# Interface variants of a minibinder against bacterial SatD

The starting design was an 81-residue minibinder that laid its first two helices against a mostly helical surface of SatD.

Target sequence: MSKTYVALIADAIASRDLPPAGRARLQADARAAVKHLNQRYRRVLAARFAVTLGDELQCLFPTSQPVWDVAHDVRARLPTVDWVVACGRGPITTPLAPTAPEMDGPCFHEARAAMDRAKRQRQVFAFGGFGSVLEPLASYYSALYWSWTPRQRRTATLLRLGDPAAAAARLDVDRSAISHLARRMAWPLVAAGDKMFRALLETESA

Starting design: SLAELTDELMRAAAEAGRPEAFLDFFSAFAPAKIDEFTDADLDRWRRFFRRAARGLDDPERFRRQVDEVARRLYALKRRRR

Folding the sequences together gives this model.
Amino acid sequence: MSKTYVALIADAIASRDLPPAGRARLQADARAAVKHLNQRYRRVLAARFAVTLGDELQCLFPTSQPVWDVAHDVRARLPTVDWVVACGRGPITTPLAPTAPEMDGPCFHEARAAMDRAKRQRQVFAFGGFGSVLEPLASYYSALYWSWTPRQRRTATLLRLGDPAAAAARLDVDRSAISHLARRMAWPLVAAGDKMFRALLETESA
Amino acid sequence: SLAELTDELMRAAAEAGRPEAFLDFFSAFAPAKIDEFTDADLDRWRRFFRRAARGLDDPERFRRQVDEVARRLYALKRRRR
């Protein structure tokens, strides 16, 4: 049987509504983020992140274990817009190449199908070609995500960097205010969900 | 264990005031993983959901929904054994 991979596609929500300067800034930020992501995750990626036409980022993983954390690092490094992150599991039909846009195969087809579903259903995560439990969990996470205000969504991306003091400084508030924001956002629910996603993705790596 | 992670997630969802949305997730999730859960797990989760109903506009409607989900899961578990 062919080896299975996980393709990740991230698409910026409502980026076409940005003014030209804002869109140019997003593209520049995306290129910079991709450089950092590729350096940080070079040992866990089968093909590096690349920015494709439009506002999409794509990469390829040889296993599903790191997918949840890497996907959230994308959000944390590009917090000015919301992202749909769709992951597809399956083989590839082209030779491996240094970057994801140079390849194709069922994992990429599953990721694109998952992206289409996510857009229709207003989801921020979607999974194709995985077991049957990841999609319900992704829907639950998306509902939580959309229950947040834009400021809360930005706070979430800062909190995932693991530095509450930096988040407080960025938001120009006390650290106690970060604790209050996290509680209002149901951050313990986010943390519990992260553990569940990691556990489910670990079983898919086998 | 998956049961322990489910406990943690359920408790956090109830504390966040989202027991109804979590029940919707759980009703799709639990059948897919039914072989990993004991009768004690299902009983414990049923009791948690029924207690979480206290803060809702219609607690008895929610408790009926919980019992319906539980009945379906117990029936599924019996068929799998």

On binder helix 1, L2, L5, L9 and A12 covered target L189, A192 and M196, while E8 formed a salt bridge with target K195. In the following loop, R18 hydrogen-bonded to target S147. Helix 2 set A21, F22, F25, A28, F29 and K33 against a patch including target V133, P136, L137 and Y140. All structures and binding effects were predicted by computation, not measured in experiments.

## Helix 2 and the target's V133–Y140 patch

Step 1, F29L, greatly improved predicted binding. Phenylalanine had touched target V133 and M196, whereas leucine kept only V133. Binder F25 gained both contacts and left target Y140, suggesting that the smaller neighbor let it repack. Binder L9 lost target L189, and K33 lost target V133. This variant became the current lead.

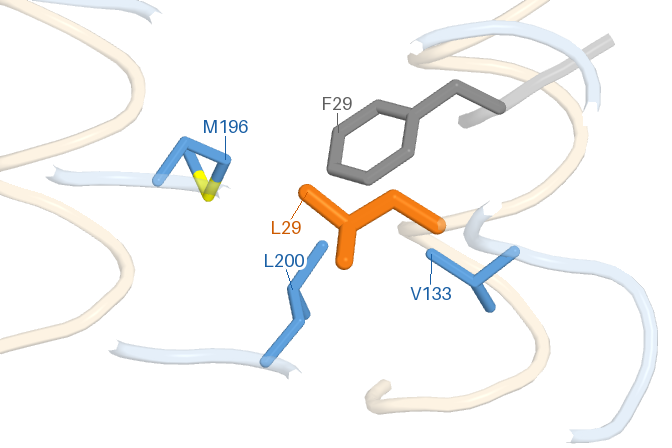
F29L, with the old side chain in gray, the new one in orange, and target V133, M196 and L200 in blue. Dashes in these pictures mark polar contacts in a single prediction; the description keeps to bonds found in a majority of the models.

In step 2, F22M+A28V improved predicted binding, and both edits were kept. Branched valine rested on target P136, which alanine had only grazed. Methionine merely brushed target Y140, where phenylalanine had engaged Y140 and L189, and binder F25 lost target M196. Neither edit's contribution was isolated.

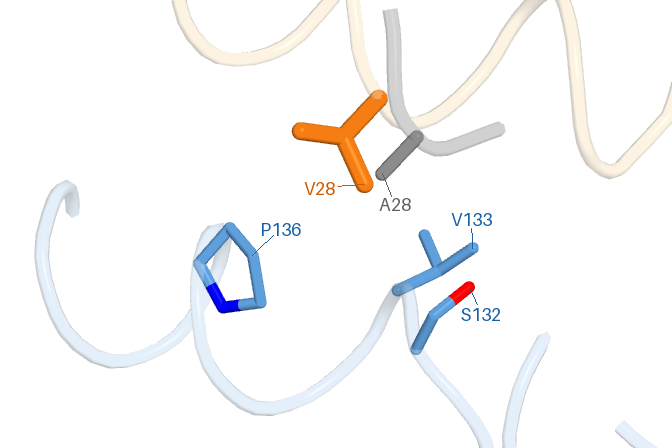
A28V beside target S132, V133 and P136.

## The hydrophobic center and its borders

Step 3, L9F+A21P+M22F, sharply reduced predicted binding. Leucine had contacted target A192, and F9 added L137, Y140, L189 and G193. Binder position 21 stayed against target Y140, while position 22 still only skimmed it. These contacts did not explain the loss.

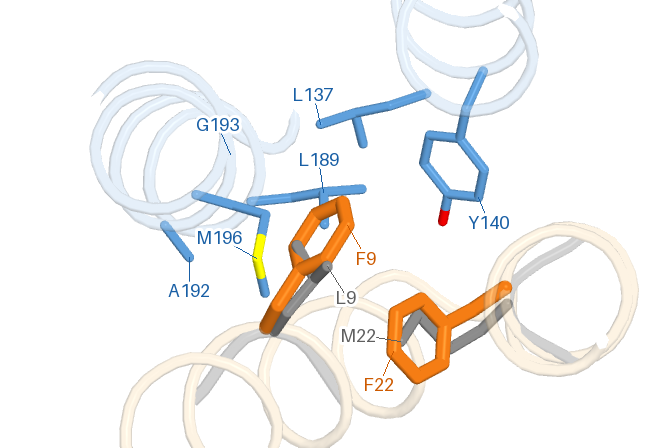
L9F and M22F with target L137, Y140, L189, A192, G193 and M196.

L9G, in step 4, was expected to hurt binding severely, and the binder could not be placed reliably. Glycine removed the side chain that had met target A192 and may also have loosened helix 1.

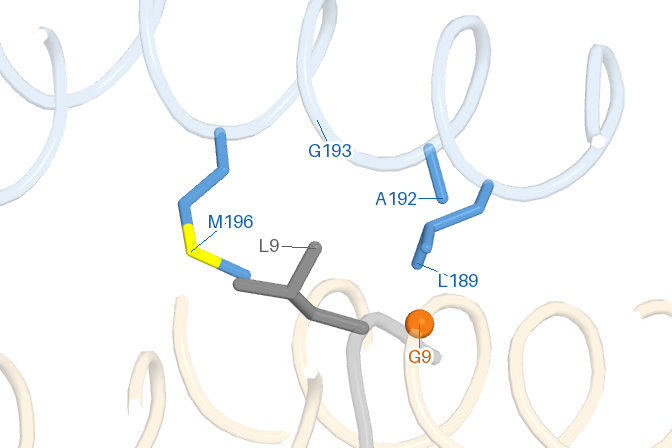
L9G near target L189, A192, G193 and M196.

Step 5 tried L9F alone, and predicted binding was reduced. The ring reached beyond target A192 to L137, Y140, L189, G193 and M196, so broader contact was not sufficient in this background.

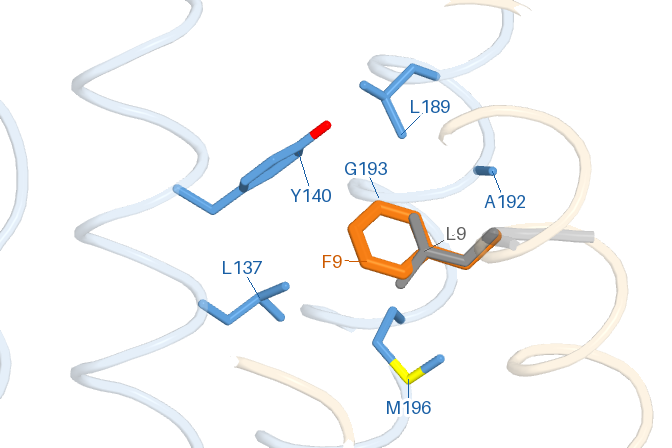
L9F among target L137, Y140, L189, A192, G193 and M196.

With A12G in step 6, predicted binding was also reduced. Alanine's methyl group had rested on target L189, which glycine scarcely reached. Binder L9 picked up that contact, but apparently did not make up for the missing methyl or glycine's weaker preference for helices.

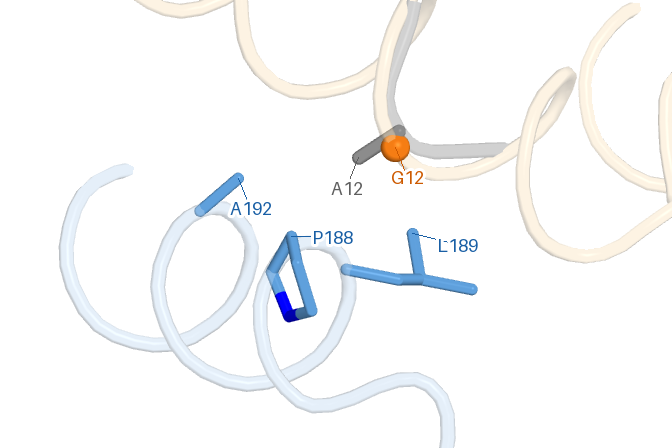
A12G facing target P188, L189 and A192.

Step 7, A16V+M22L+F25V, greatly reduced predicted binding and left the binding mode uncertain. A16 and M22 had made only glancing contacts, whereas F25 had covered target V133, P136 and L137. Losing that ring was a plausible cause, although the edits were not separated.

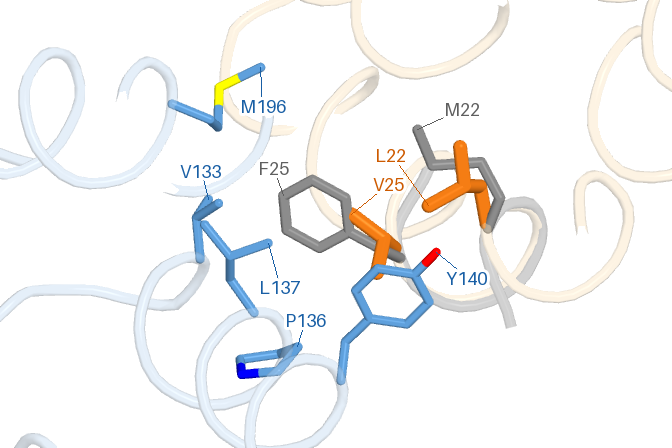
F25V and M22L, laid onto the earlier design's pose, with target V133, P136, L137, Y140 and M196.

V28T, in step 8, was expected to hurt binding. Threonine kept target P136 and added V133, and binder L9 gained target M196. Because threonine resembles valine in shape, the cost may have come from placing a hydroxyl against a nonpolar patch.

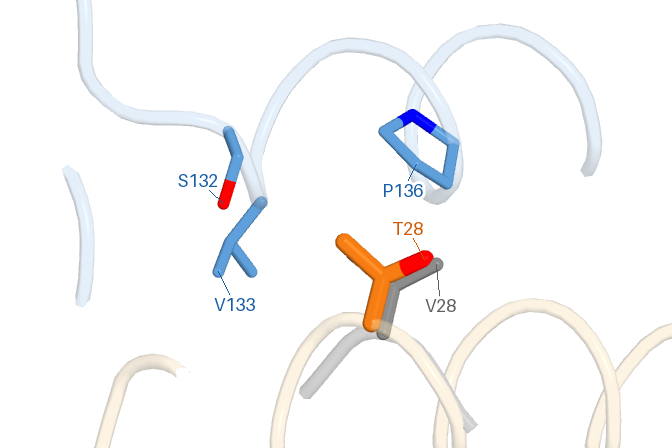
V28T beside target S132, V133 and P136.

In step 9, A12V reduced predicted binding steeply, and no dependable pose emerged. Alanine had sat against target L189, where a branched side chain probably lacked room. Together with A12G, this suggested a space suited to a methyl group.

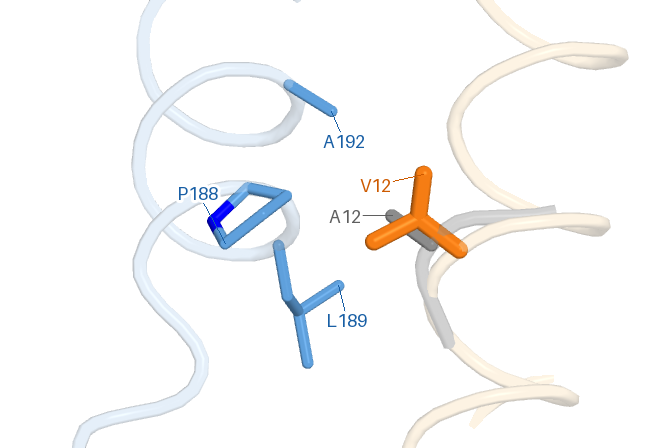
A12V, overlaid on the earlier design's pose, with target P188, L189 and A192.

Step 10, R18L+F25Y+L29F, was expected to hurt binding badly. The edits removed the side chain that hydrogen-bonded to target S147, added a hydroxyl to the ring lying on target V133, P136 and L137, and reversed step 1. Any of these could have contributed, and the new contacts could not be established.

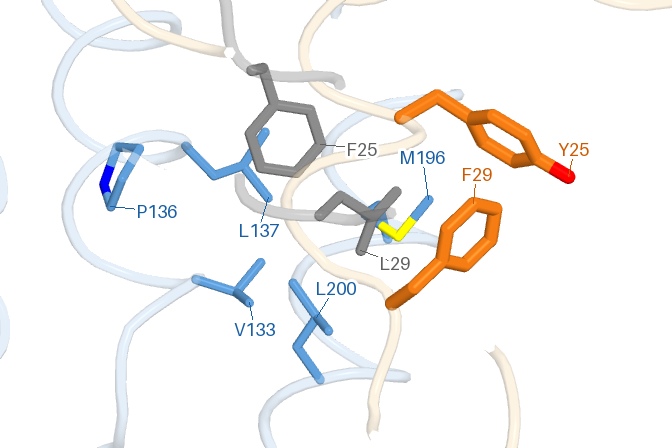
F25Y and L29F, laid onto the earlier design's pose, with target V133, P136, L137, M196 and L200.

L9I+A21R+V28M, in step 11, strongly reduced predicted binding and gave no trustworthy placement. The replaced residues had touched target A192, Y140 and P136, respectively. Altered branching, added charge or extra length may have disturbed that fit.

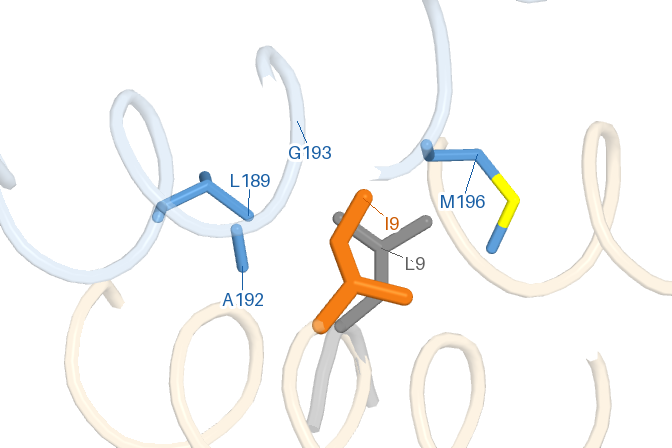
L9I near target L189, A192, G193 and M196.

## Helix 1 and the adjoining loop region

Step 12, L5Y, greatly reduced predicted binding, leaving the binder's position unresolved. Leucine had lain against target K195, and a larger, rigid ring may have been hard to accommodate there.

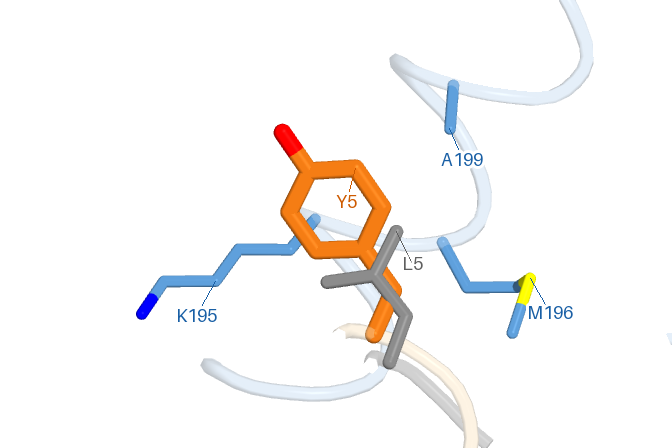
L5Y with target K195, M196 and A199.

In step 13, E8P+L9I+A12S was expected to hurt binding severely, and no reliable complex was obtained. Proline removed the charge that had paired with target K195 and could have distorted helix 1. The other edits changed the side chains meeting target A192 and L189, so the loss could not be assigned to the salt bridge alone.

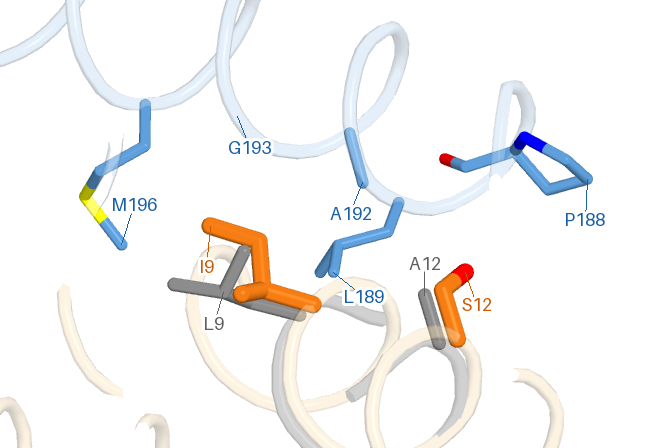
L9I and A12S with target P188, L189, A192, G193 and M196.

R18M, in step 14, sharply reduced predicted binding. Methionine settled against target Y140 and L189 but lacked arginine's hydrogen bond to S147. Binder F25 also traded target V133 and P136 for M196. Nonpolar packing appeared to be a poor substitute for the loop's polar anchor.

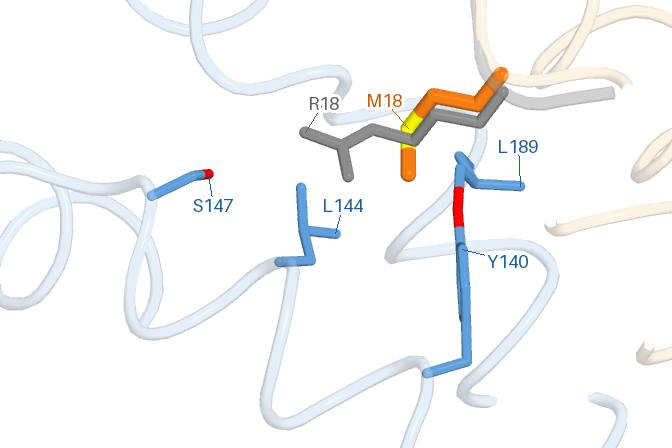
R18M among target Y140, L144, S147 and L189.

Step 15, L5M, also greatly reduced predicted binding and yielded no clear pose. Methionine is hydrophobic like leucine, so leucine's particular shape beside target K195 may have mattered, although that contact hardly explained so large an effect.

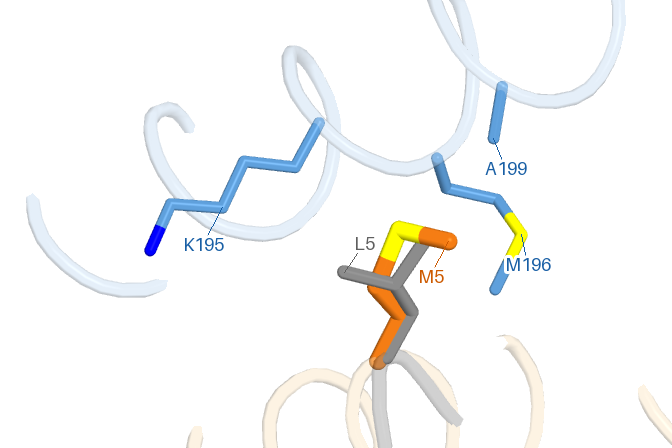
L5M, overlaid on the earlier design's pose, with target K195, M196 and A199.

In step 16, L9F+P19I+A21P was expected to help binding, and the variant became the current lead. F9 extended leucine's contact with target A192 to L137, Y140, L189, G193 and M196. P21 stayed on target Y140, and position 19 had no lasting target contact before or after. Binder R18 gained a backbone hydrogen bond to target Y140 and packing against L189.

L9F had been unfavorable both alone and with A21P+M22F. Moving the proline from position 19 to 21 may have reshaped the start of helix 2 to suit the ring and the loop, but the gain could be credited only to the combination.

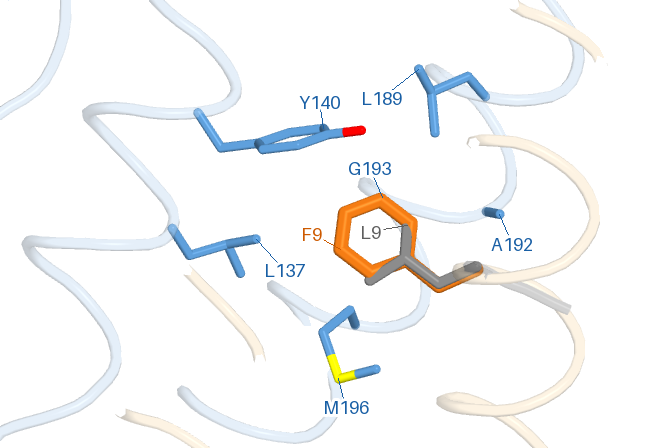
L9F with target L137, Y140, L189, A192, G193 and M196.

Step 17, L5S+K33A, strongly reduced predicted binding relative to this new lead, and the pose was uncertain. L5 had leaned on target K195, while K33 had only skimmed target L200 and T203. Given the earlier edits at position 5, losing leucine seemed the likelier cause.

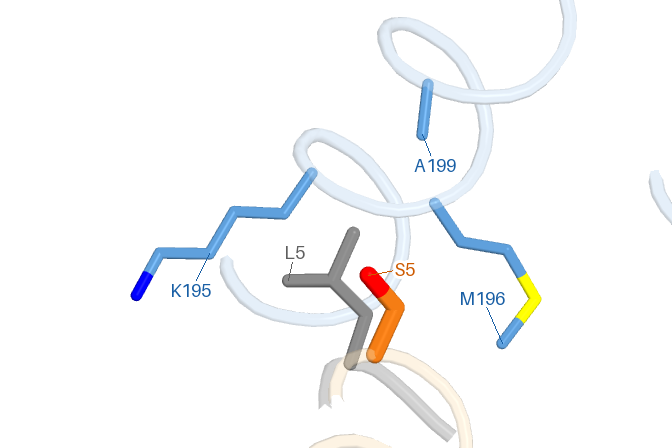
L5S beside target K195, M196 and A199.

L5D+A12E+A16S, in step 18, was expected to hurt binding greatly. D5 only grazed target K195, M196 and A199. E12 spread from target L189 to P188 and A192, while position 16 remained marginal. Binder R18 lost its hydrogen bond to target S147 and its contact with L189. Placing charges on a largely nonpolar surface may have shifted the interface.

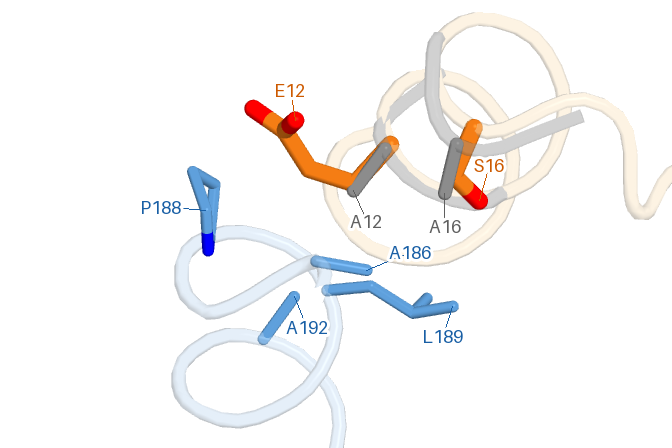
A12E and A16S with target A186, P188, L189 and A192.

## The whole interface

The best design came from step 16 and carried L9F+P19I+A21P+F22M+A28V+F29L. Its predicted binding was greatly improved over the start, and its interface was modelled with confidence.

Final design: SLAELTDEFMRAAAEAGRIEPMLDFFSVLAPAKIDEFTDADLDRWRRFFRRAARGLDDPERFRRQVDEVARRLYALKRRRR

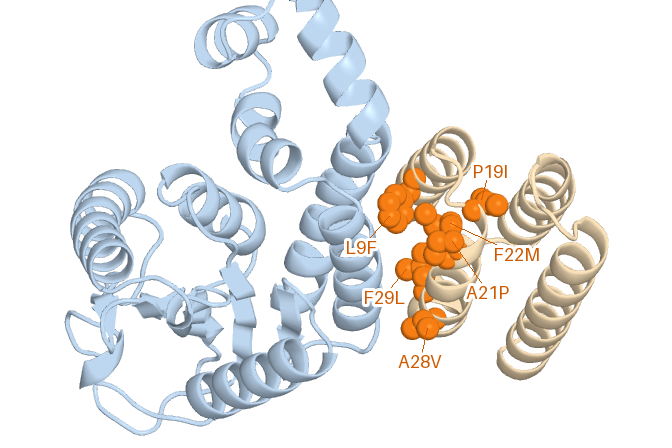
The final complex, with SatD in pale blue, the binder in pale orange, and side chains that differ from the start as orange spheres.

The predictions favored a closely fitted hydrophobic face with polar anchors. On binder helix 1, this meant leucine at position 5 beside target K195 and alanine at 12 against target L189. Phenylalanine at 9 spanned the center of the site, but was favored only alongside I19 and P21. In the loop, arginine at 18 hydrogen-bonded to target S147. The E8 salt bridge to target K195 and the L2 contact with target M196 persisted, though neither was tested alone.

On helix 2, the predictions favored leucine over phenylalanine at 29 against target V133, and nonpolar valine over threonine at 28 against target P136. Support for M22 and the F25 ring came only from combined edits. The predictions argued against replacing L5 or R18, shrinking or enlarging A12, putting glycine at position 9, and adding bulk merely to increase contact.